The target is a bacterial dTDP-4-dehydrorhamnose 3,5-epimerase: MKPGEPMTNDGTKDAQTVSPDGRMLHDLIEGVRVHEMSNIITRNGVTTEIVRPEWDIGRLAIQHMIHVSLHAHAISAWHCHHLQTDRIFVTEGTLRVVLFDDREGSSTRGKVNVLHLSRMRPSTLLIPPFVWHGIQNIENRTSGFINFFDYAYCYENPDEWRLPADTDAIPYRFSRN

The starting design is a 63-residue minibinder: SFEEFQAGVVALGKASPELKAQFDEKLVVAFGIKPEESNEASFQKHRRDIRKVLAALQARARS

Co-folded model of the target and the binder:
Amino acid sequence: MKPGEPMTNDGTKDAQTVSPDGRMLHDLIEGVRVHEMSNIITRNGVTTEIVRPEWDIGRLAIQHMIHVSLHAHAISAWHCHHLQTDRIFVTEGTLRVVLFDDREGSSTRGKVNVLHLSRMRPSTLLIPPFVWHGIQNIENRTSGFINFFDYAYCYENPDEWRLPADTDAIPYRFSRN
Amino acid sequence: SFEEFQAGVVALGKASPELKAQFDEKLVVAFGIKPEESNEASFQKHRRDIRKVLAALQARARS
């Protein structure tokens, strides 16, 4: 860029992402759910409900639950399950969760969702089977999440399909500093 | 076919009522298909994915 030369375009105008009452607006891939809840602040600390049976996302069984810690700036991508439905709650830090819909029967085939999840505005994210997902820790410290799903992991025949993080098959590129 | 799919679901229920109940909930929650609205059109829309889920559950029922 030459010094003193004025900019020749206006950039990109932001779309609305929050309603006037503070509710986050999502344009989600078909079947993806974001269930928001409140942090309950008490004398001793903060309580946050992650899932309840009366919530739509709570109707699925919880057969297996894991906690994952990610090193600073780590990327875990791309993952897809053919049976398992993931429900993810961020326990520490901020995670960028990227979803890609390549399902043949989906009304949102080709759509990418980029979600930022944190305890500061807590939510539980439901990812249906056959939706590709990648998770990036965007903080310069360890971040973590719980994943609880409706069918236990099968060690002898894992329900885990992968693509390289830099694949050309998914129209999203993770930033690498 | 849709008839083969229906037969497979019945067979799953006989082998494992628990896995059948979980399959029904997955249709609702993950695919948006209510049990009373399970029909050929819904099946054909998601045919590949639903067949894979059923096959995986049938395999688990046998183990």

The site consists mostly of target loops. Binder helix 2 lies against target Arg59, Leu60, Leu83, Thr85, Asp150 and Tyr151, while helix 3 runs from target Glu104 and Gly105 across Phe130 to Leu83 and Ala152. All structures and outcomes here are computed, not measured, with each mutant's effect inferred from its modelled interface.

Every mutation is in the binder and is made on the current lead, initially the starting design.

## Mutant 1

Binder Val53, in helix 3, rests on target Phe130. Does changing valine 53 to tryptophan damage binding?

Prediction: It doesn't; modelled binding improves, and this becomes the current lead. Trp53 reaches target Leu83 as well as Phe130, probably burying more hydrophobic surface.

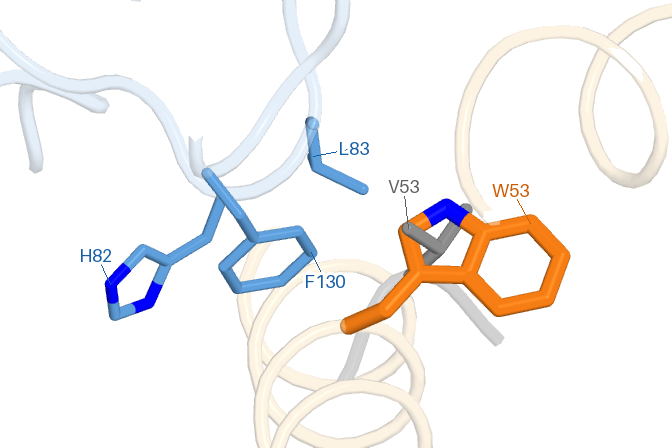
Valine 53 to tryptophan, with the old side chain gray, the new one orange, and target His82, Leu83 and Phe130 blue. Only one of the repeated predictions is pictured each time, with dashes for its possible hydrogen bonds; only those that persist from model to model count as bonds in the text.

## Mutant 2

Binder Gly32, in a loop, grazes target Glu30. What is the net effect of glycine 32 to lysine?

Prediction: A large loss in computed binding. The binder cannot be placed reliably, so contacts offer no explanation. The loop may need glycine's small size or flexibility.

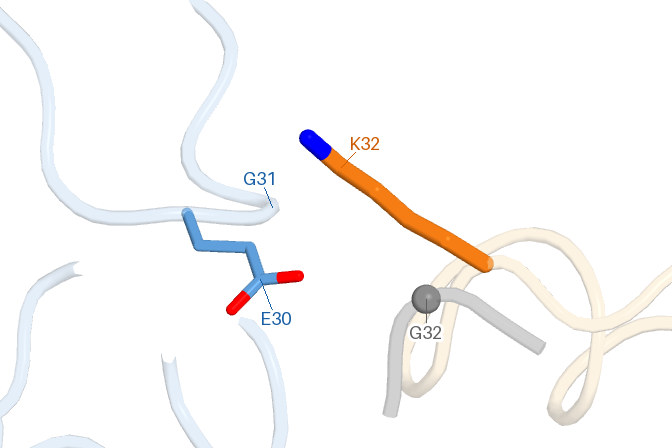
Glycine 32 to lysine, beside target Glu30 and Gly31.

## Mutant 3

Binder Val29, in helix 2, touches target Pro128. In helix 3, Lys52 meets target His82 and Phe130, and Trp53 covers target Leu83 and Phe130. If we change valine 29 to glutamate, lysine 52 to leucine and tryptophan 53 to methionine, do we lose affinity?

Prediction: No, expected affinity rises, and all three mutations are kept. Glu29 hydrogen-bonds to target Thr85, Leu52 retains both neighbours, and Met53 touches only target Phe130. The new bond may help, as may leucine against aromatic rings, but neither is tested alone.

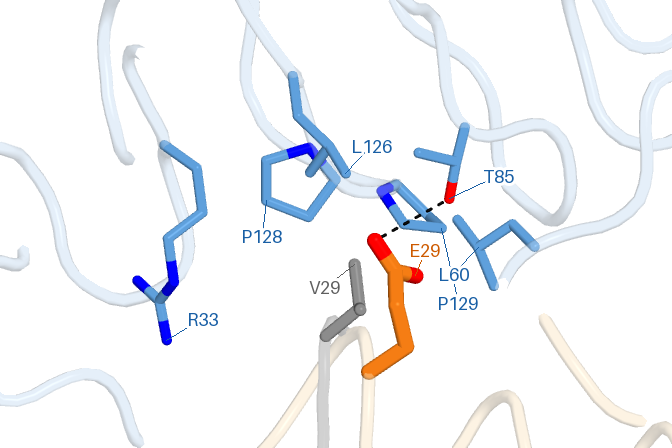
Valine 29 to glutamate, with target Leu60, Thr85 and Pro128.

## Mutant 4

Binder Lys26, in helix 2, forms a salt bridge with target Asp150 and hydrogen bonds with target Thr85 and the Leu83 backbone. Binder Asp49, in helix 3, bonds to the target's Glu104 backbone and touches its Phe130. Would lysine 26 to arginine plus aspartate 49 to glutamate be a gain or a loss?

Prediction: A large loss. Arg26 keeps the salt bridge but trades those hydrogen bonds for one to the target's Asp150 backbone, and Glu49 brings its charge near target Glu104. Both side chains may be too long.

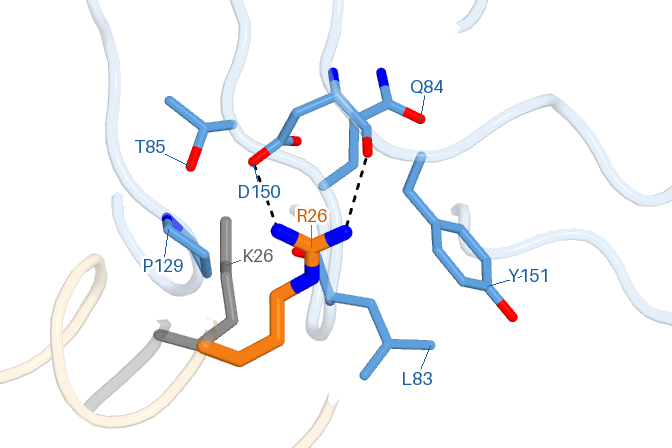
Lysine 26 to arginine, among target Leu83, Thr85, Asp150 and Tyr151.

## Mutant 5

Binder loop residues Glu36 and Ser38, and Ser42 in helix 3, make no lasting target contact. Do glutamate 36 to aspartate, serine 38 to phenylalanine and serine 42 to threonine together damage binding?

Prediction: They don't; computed binding improves, and the current lead takes all three. The new residues also stay clear of the target, so contacts do not explain the gain.

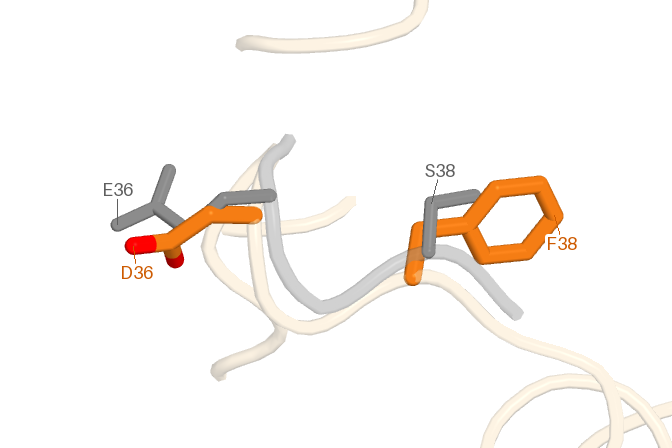
Glutamate 36 to aspartate and serine 38 to phenylalanine, with no target residue close enough to draw.

## Mutant 6

Binder Lys20 (helix 2) and Ala41 (helix 3) lie off the interface. What is the net effect of lysine 20 to arginine with alanine 41 to glutamate?

Prediction: A net gain, and both are carried forward. Neither engages the target, but binder His46 now bonds to the target's Glu104 backbone, binder Arg48 pairs with target Asp102, and binder Ala56 meets target Leu83. Helix 3 may be seated better.

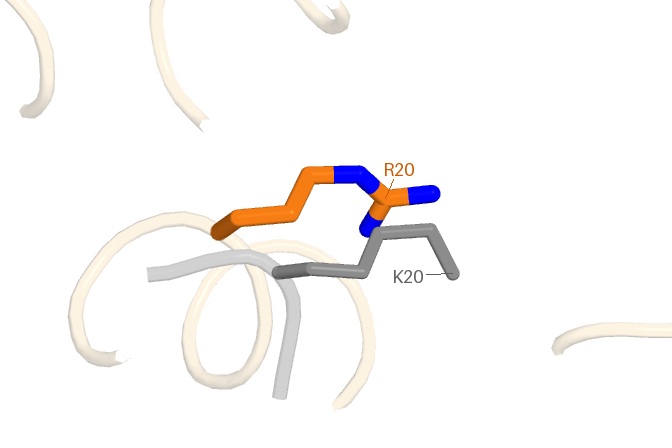
Lysine 20 to arginine, with no target residue close enough to draw.

## Mutant 7

In binder helix 2, Glu29 bonds to target Thr85 and Phe31 leans on target Phe130. If we change glutamate 29 to leucine and phenylalanine 31 to serine, do we lose affinity?

Prediction: Yes, expected affinity falls sharply. Leu29 touches target Leu60 instead, and Ser31 loses hold of the target. Giving up both a hydrogen bond and aromatic packing is the likely cost.

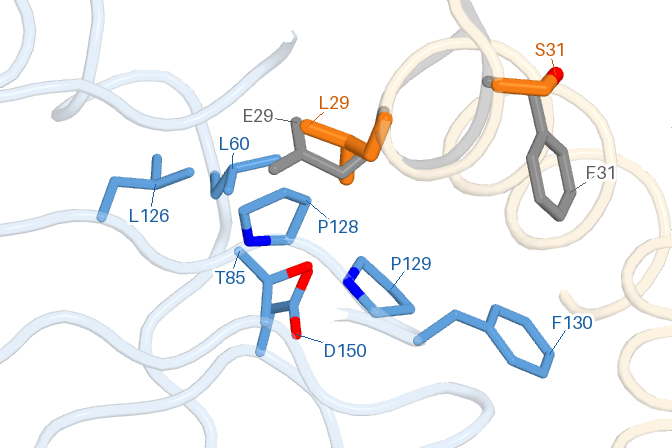
Glutamate 29 to leucine and phenylalanine 31 to serine, with target Leu60, Thr85 and Phe130.

## Mutant 8

In binder helix 3, Lys45 lies on target Gly105 and Asp49 bonds to the target's Glu104 backbone. Would lysine 45 to isoleucine plus aspartate 49 to glutamate be a gain or a loss?

Prediction: A loss. Ile45 keeps its contact, but Glu49 drops the bond while reaching target Arg103, and binder Arg48 releases target Asp102. The polar network on this loop seems disturbed.

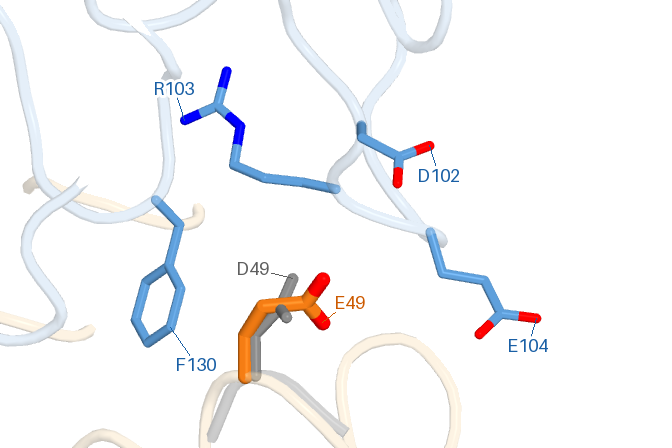
Aspartate 49 to glutamate, near target Asp102, Arg103, Glu104 and Phe130.

## Mutant 9

Binder Glu29 bonds to target Thr85; in helix 3, Arg48 pairs with target Asp102 and Leu57 touches target Leu83. Do glutamate 29 to lysine, arginine 48 to lysine and leucine 57 to phenylalanine damage binding?

Prediction: They do; modelled binding suffers badly. No trustworthy arrangement of the complex emerges. The charge reversal is one suspect, but the three effects cannot be separated.

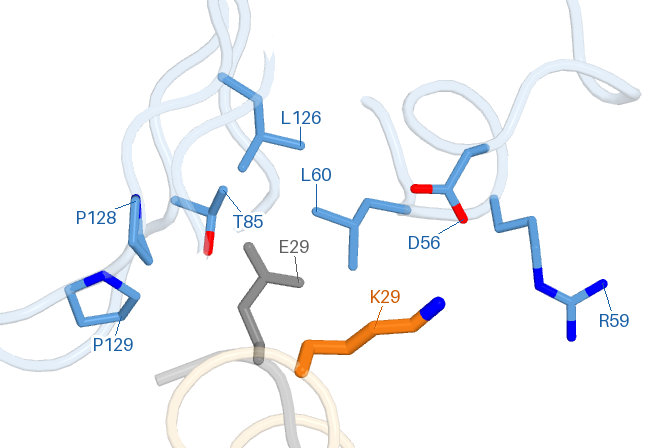
Glutamate 29 to lysine, with target Arg59, Leu60 and Thr85.

## Mutant 10

Binder Phe38 and Thr42 have no regular partner, while Met53 sits on target Phe130. What is the net effect of phenylalanine 38 to histidine, threonine 42 to serine and methionine 53 to valine?

Prediction: A large net loss. Val53 still touches target Phe130, but binder Arg60 loses its bond to the target's Ala152 backbone. Valine may be too small, consistent with mutant 1, though the other mutations could contribute.

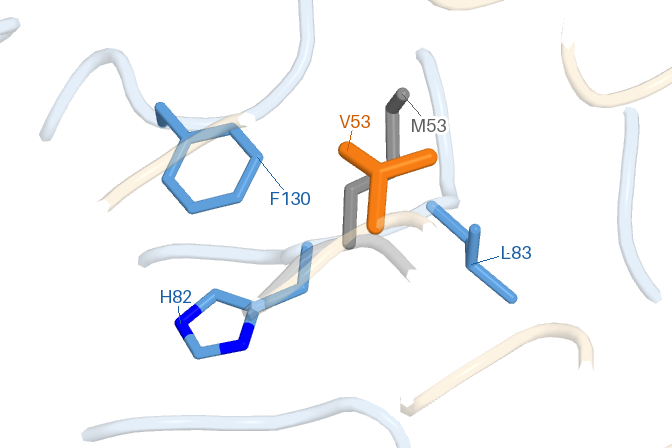
Methionine 53 to valine, facing target His82, Leu83 and Phe130.

## Mutant 11

Binder Ala30, in helix 2, touches target Pro129 and bonds through its backbone to target Arg103. Binder Arg48 pairs with target Asp102, and Leu52 meets target His82 and Phe130. If we change alanine 30 to methionine, arginine 48 to lysine and leucine 52 to glutamine, do we lose affinity?

Prediction: Yes, computed affinity drops steeply. Met30 reaches target Phe130 and Gln52 keeps its neighbours, but the links to target Arg103 and Asp102 vanish. The added packing apparently cannot replace them.

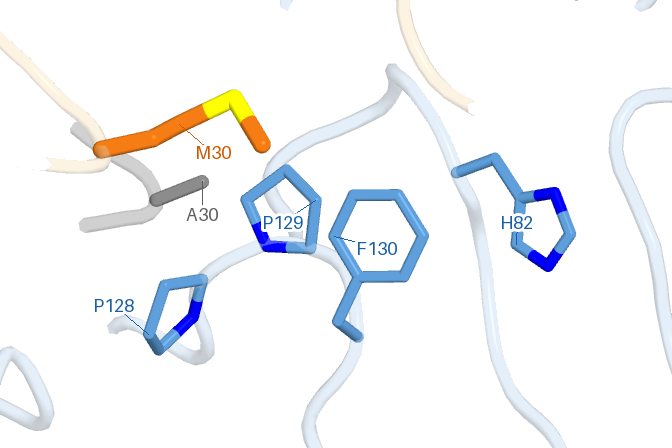
Alanine 30 to methionine, beside target Pro128, Pro129 and Phe130.

## Mutant 12

Binder Lys26 links target Leu83, Thr85 and Asp150, and binder His46 bonds to the target's Glu104 backbone. Would lysine 26 to histidine plus histidine 46 to glutamine be a gain or a loss?

Prediction: A large loss. His26 gains a bond to target Tyr151 but abandons target Thr85 and Asp150, and Gln46 loses the backbone bond. A short, mostly neutral histidine probably cannot stand in for lysine's charged tip.

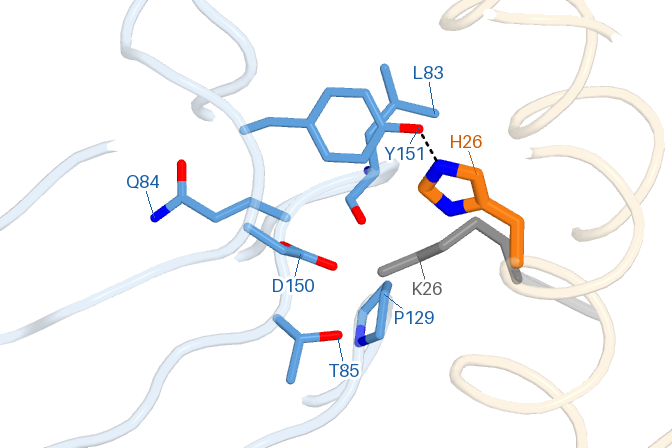
Lysine 26 to histidine, among target Leu83, Thr85, Asp150 and Tyr151.

## Mutant 13

Binder Gln22, in helix 2, bonds to target Tyr151, while binder Phe31 and Leu57 rest on target Phe130 and Leu83, respectively. Do glutamine 22 to methionine, phenylalanine 31 to asparagine and leucine 57 to tyrosine damage binding?

Prediction: They do; expected binding suffers greatly. The complex is too uncertain to assign contacts. Removing a hydrogen-bonding group while making two hydrophobic positions more polar may be responsible.

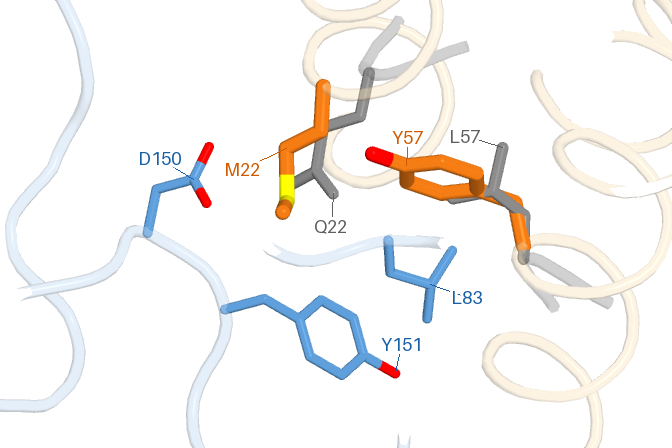
Leucine 57 to tyrosine and glutamine 22 to methionine, with target Leu83, Asp150 and Tyr151.

## Mutant 14

Binder Phe31, Lys45 and Asp49 engage target Phe130, Gly105 and Glu104, respectively. What is the net effect of phenylalanine 31 to methionine, lysine 45 to arginine and aspartate 49 to glutamate?

Prediction: A large net loss. Those contacts persist, and Arg45 adds a backbone bond to target Gly105. However, Glu49 nears the like charge of target Glu104, which loses its bonds to binder His46 and Arg47. Glutamate again seems to unsettle this loop, though it is never tested alone.

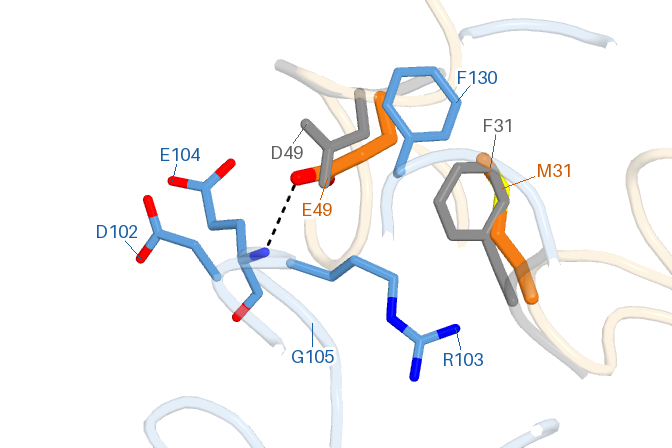
Aspartate 49 to glutamate and phenylalanine 31 to methionine, with target Arg103, Glu104 and Phe130.

## Mutant 15

Binder Arg20 and loop residue Lys34 stay off the target, while Lys26 holds target Leu83, Thr85 and Asp150. If we change arginine 20 to lysine, lysine 26 to arginine and lysine 34 to aspartate, do we lose affinity?

Prediction: Yes, modelled affinity falls. Arg26 keeps the salt bridge, but neither it nor binder Glu29 bonds to target Thr85, as in mutant 4. Positive charge alone appears insufficient here.

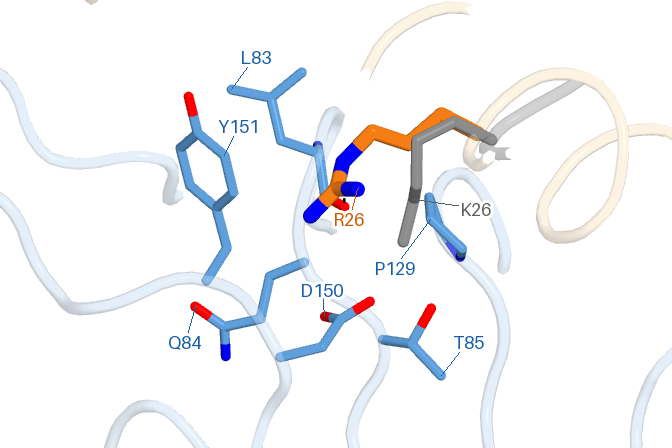
Lysine 26 to arginine, with target Leu83, Thr85 and Asp150.

## Mutant 16

Along binder helix 3, Lys45 touches target Gly105, Ala56 meets target Leu83, and Ala59 brushes target Asn157. Would lysine 45 to leucine, alanine 56 to threonine and alanine 59 to glycine be a gain or a loss?

Prediction: A large loss. Each keeps its neighbour, Leu45 through a backbone bond, though binder His46 releases target Glu104. Contacts explain little; threonine and glycine may weaken the helix.

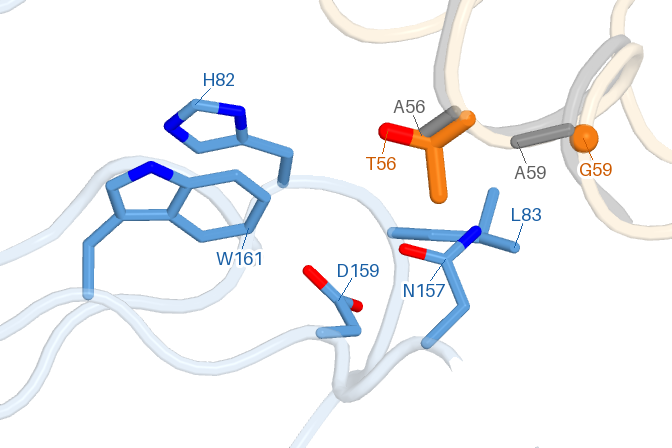
Alanine 56 to threonine and alanine 59 to glycine, near target Leu83 and Asn157.

## Mutant 17

Binder Val28, in helix 2, has no persistent target contact. Does valine 28 to isoleucine damage binding?

Prediction: It doesn't; computed binding is about the same, and the current lead keeps valine. Ile28 also finds no partner, so its extra carbon probably matters little.

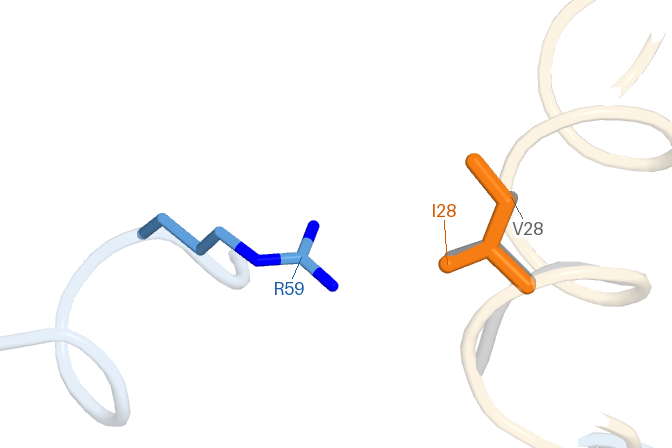
Valine 28 to isoleucine, with target Arg59.

## Mutant 18

Binder Phe31 and Met53 share target Phe130, while binder Arg60, in helix 3, touches target Tyr151 and bonds to the target's Ala152 backbone. What is the net effect of phenylalanine 31 to leucine, methionine 53 to alanine and arginine 60 to methionine?

Prediction: A large net loss. Leu31 leaves target Phe130, though Ala53 still touches it, and Met60 packs without the hydrogen bond. Thinner cover of the ring and the missing bond may both count.

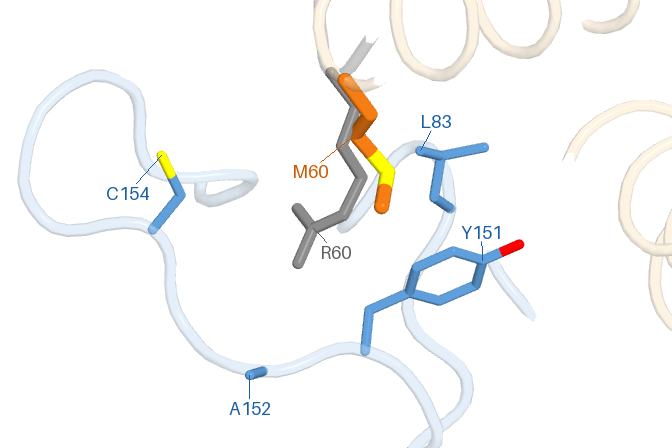
Arginine 60 to methionine, near target Leu83, Tyr151 and Ala152.

## Mutant 19

Binder Arg47 bonds through its backbone to target Glu104, Arg48 pairs with target Asp102, and Ala56 touches target Leu83. If we change arginine 47 to glutamine, arginine 48 to phenylalanine and alanine 56 to leucine, do we lose affinity?

Prediction: Yes, expected affinity falls sharply. Leu56 additionally reaches target His82, Asp159 and Trp161, but Gln47 and Phe48 make no bonds to the acidic loop. That loss probably outweighs the new packing.

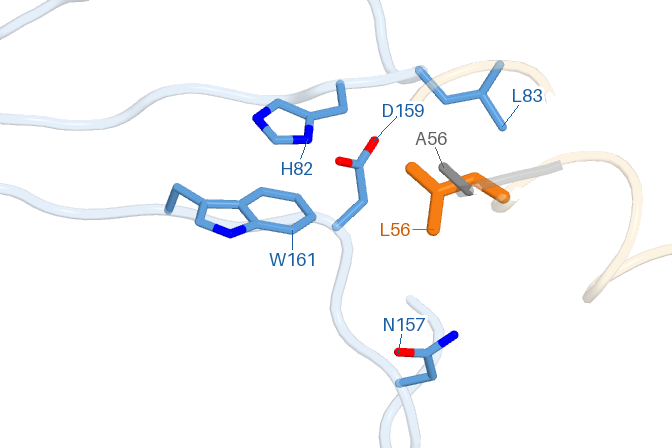
Alanine 56 to leucine, among target His82, Leu83, Asp159 and Trp161.

## The resulting design

The best design is mutant 6, which builds on mutants 1, 3 and 5 and is predicted to bind far better than the start: SFEEFQAGVVALGKASPELRAQFDEKLVEAFGIKPDEFNEETFQKHRRDIRLMLAALQARARS

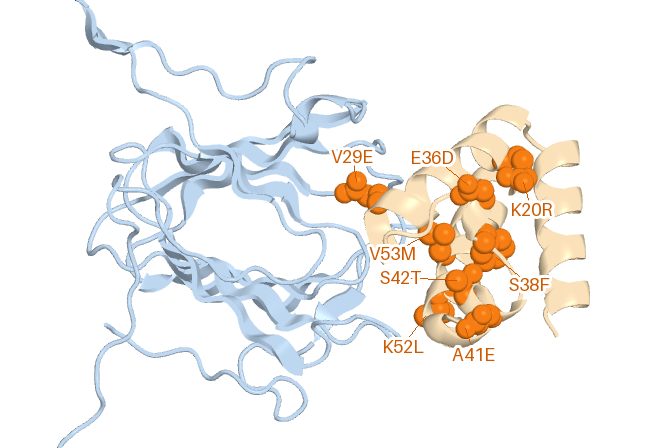
The final complex, with the target pale blue, the binder pale orange, and side chains that differ from the start as orange spheres.

The predictions favor a hydrophobic centre between two polar anchors, although most mutations come in groups, so individual roles are inferences. At the centre, binder Phe31, Leu52 and Met53 cover target Phe130 with sizeable nonpolar side chains, while binder Ala56 and Leu57 meet target Leu83.

One anchor uses lysine at binder position 26 and glutamate at 29, both bonding to target Thr85, with the lysine also pairing with target Asp150. Nearby, binder Gln22 and Arg60 supply hydrogen bonds to target Tyr151 and Ala152. The other anchor grips the target's Asp102 to Gly105 loop through binder His46, the Arg47 backbone, a positive Arg48 and a short Asp49.

The predictions favor keeping binder Gly32 and the alanines at 56 and 59. They disfavor small or polar replacements around target Phe130, trading hydrogen bonds for bulk, and even charge-preserving swaps at binder positions 26, 48 and 49.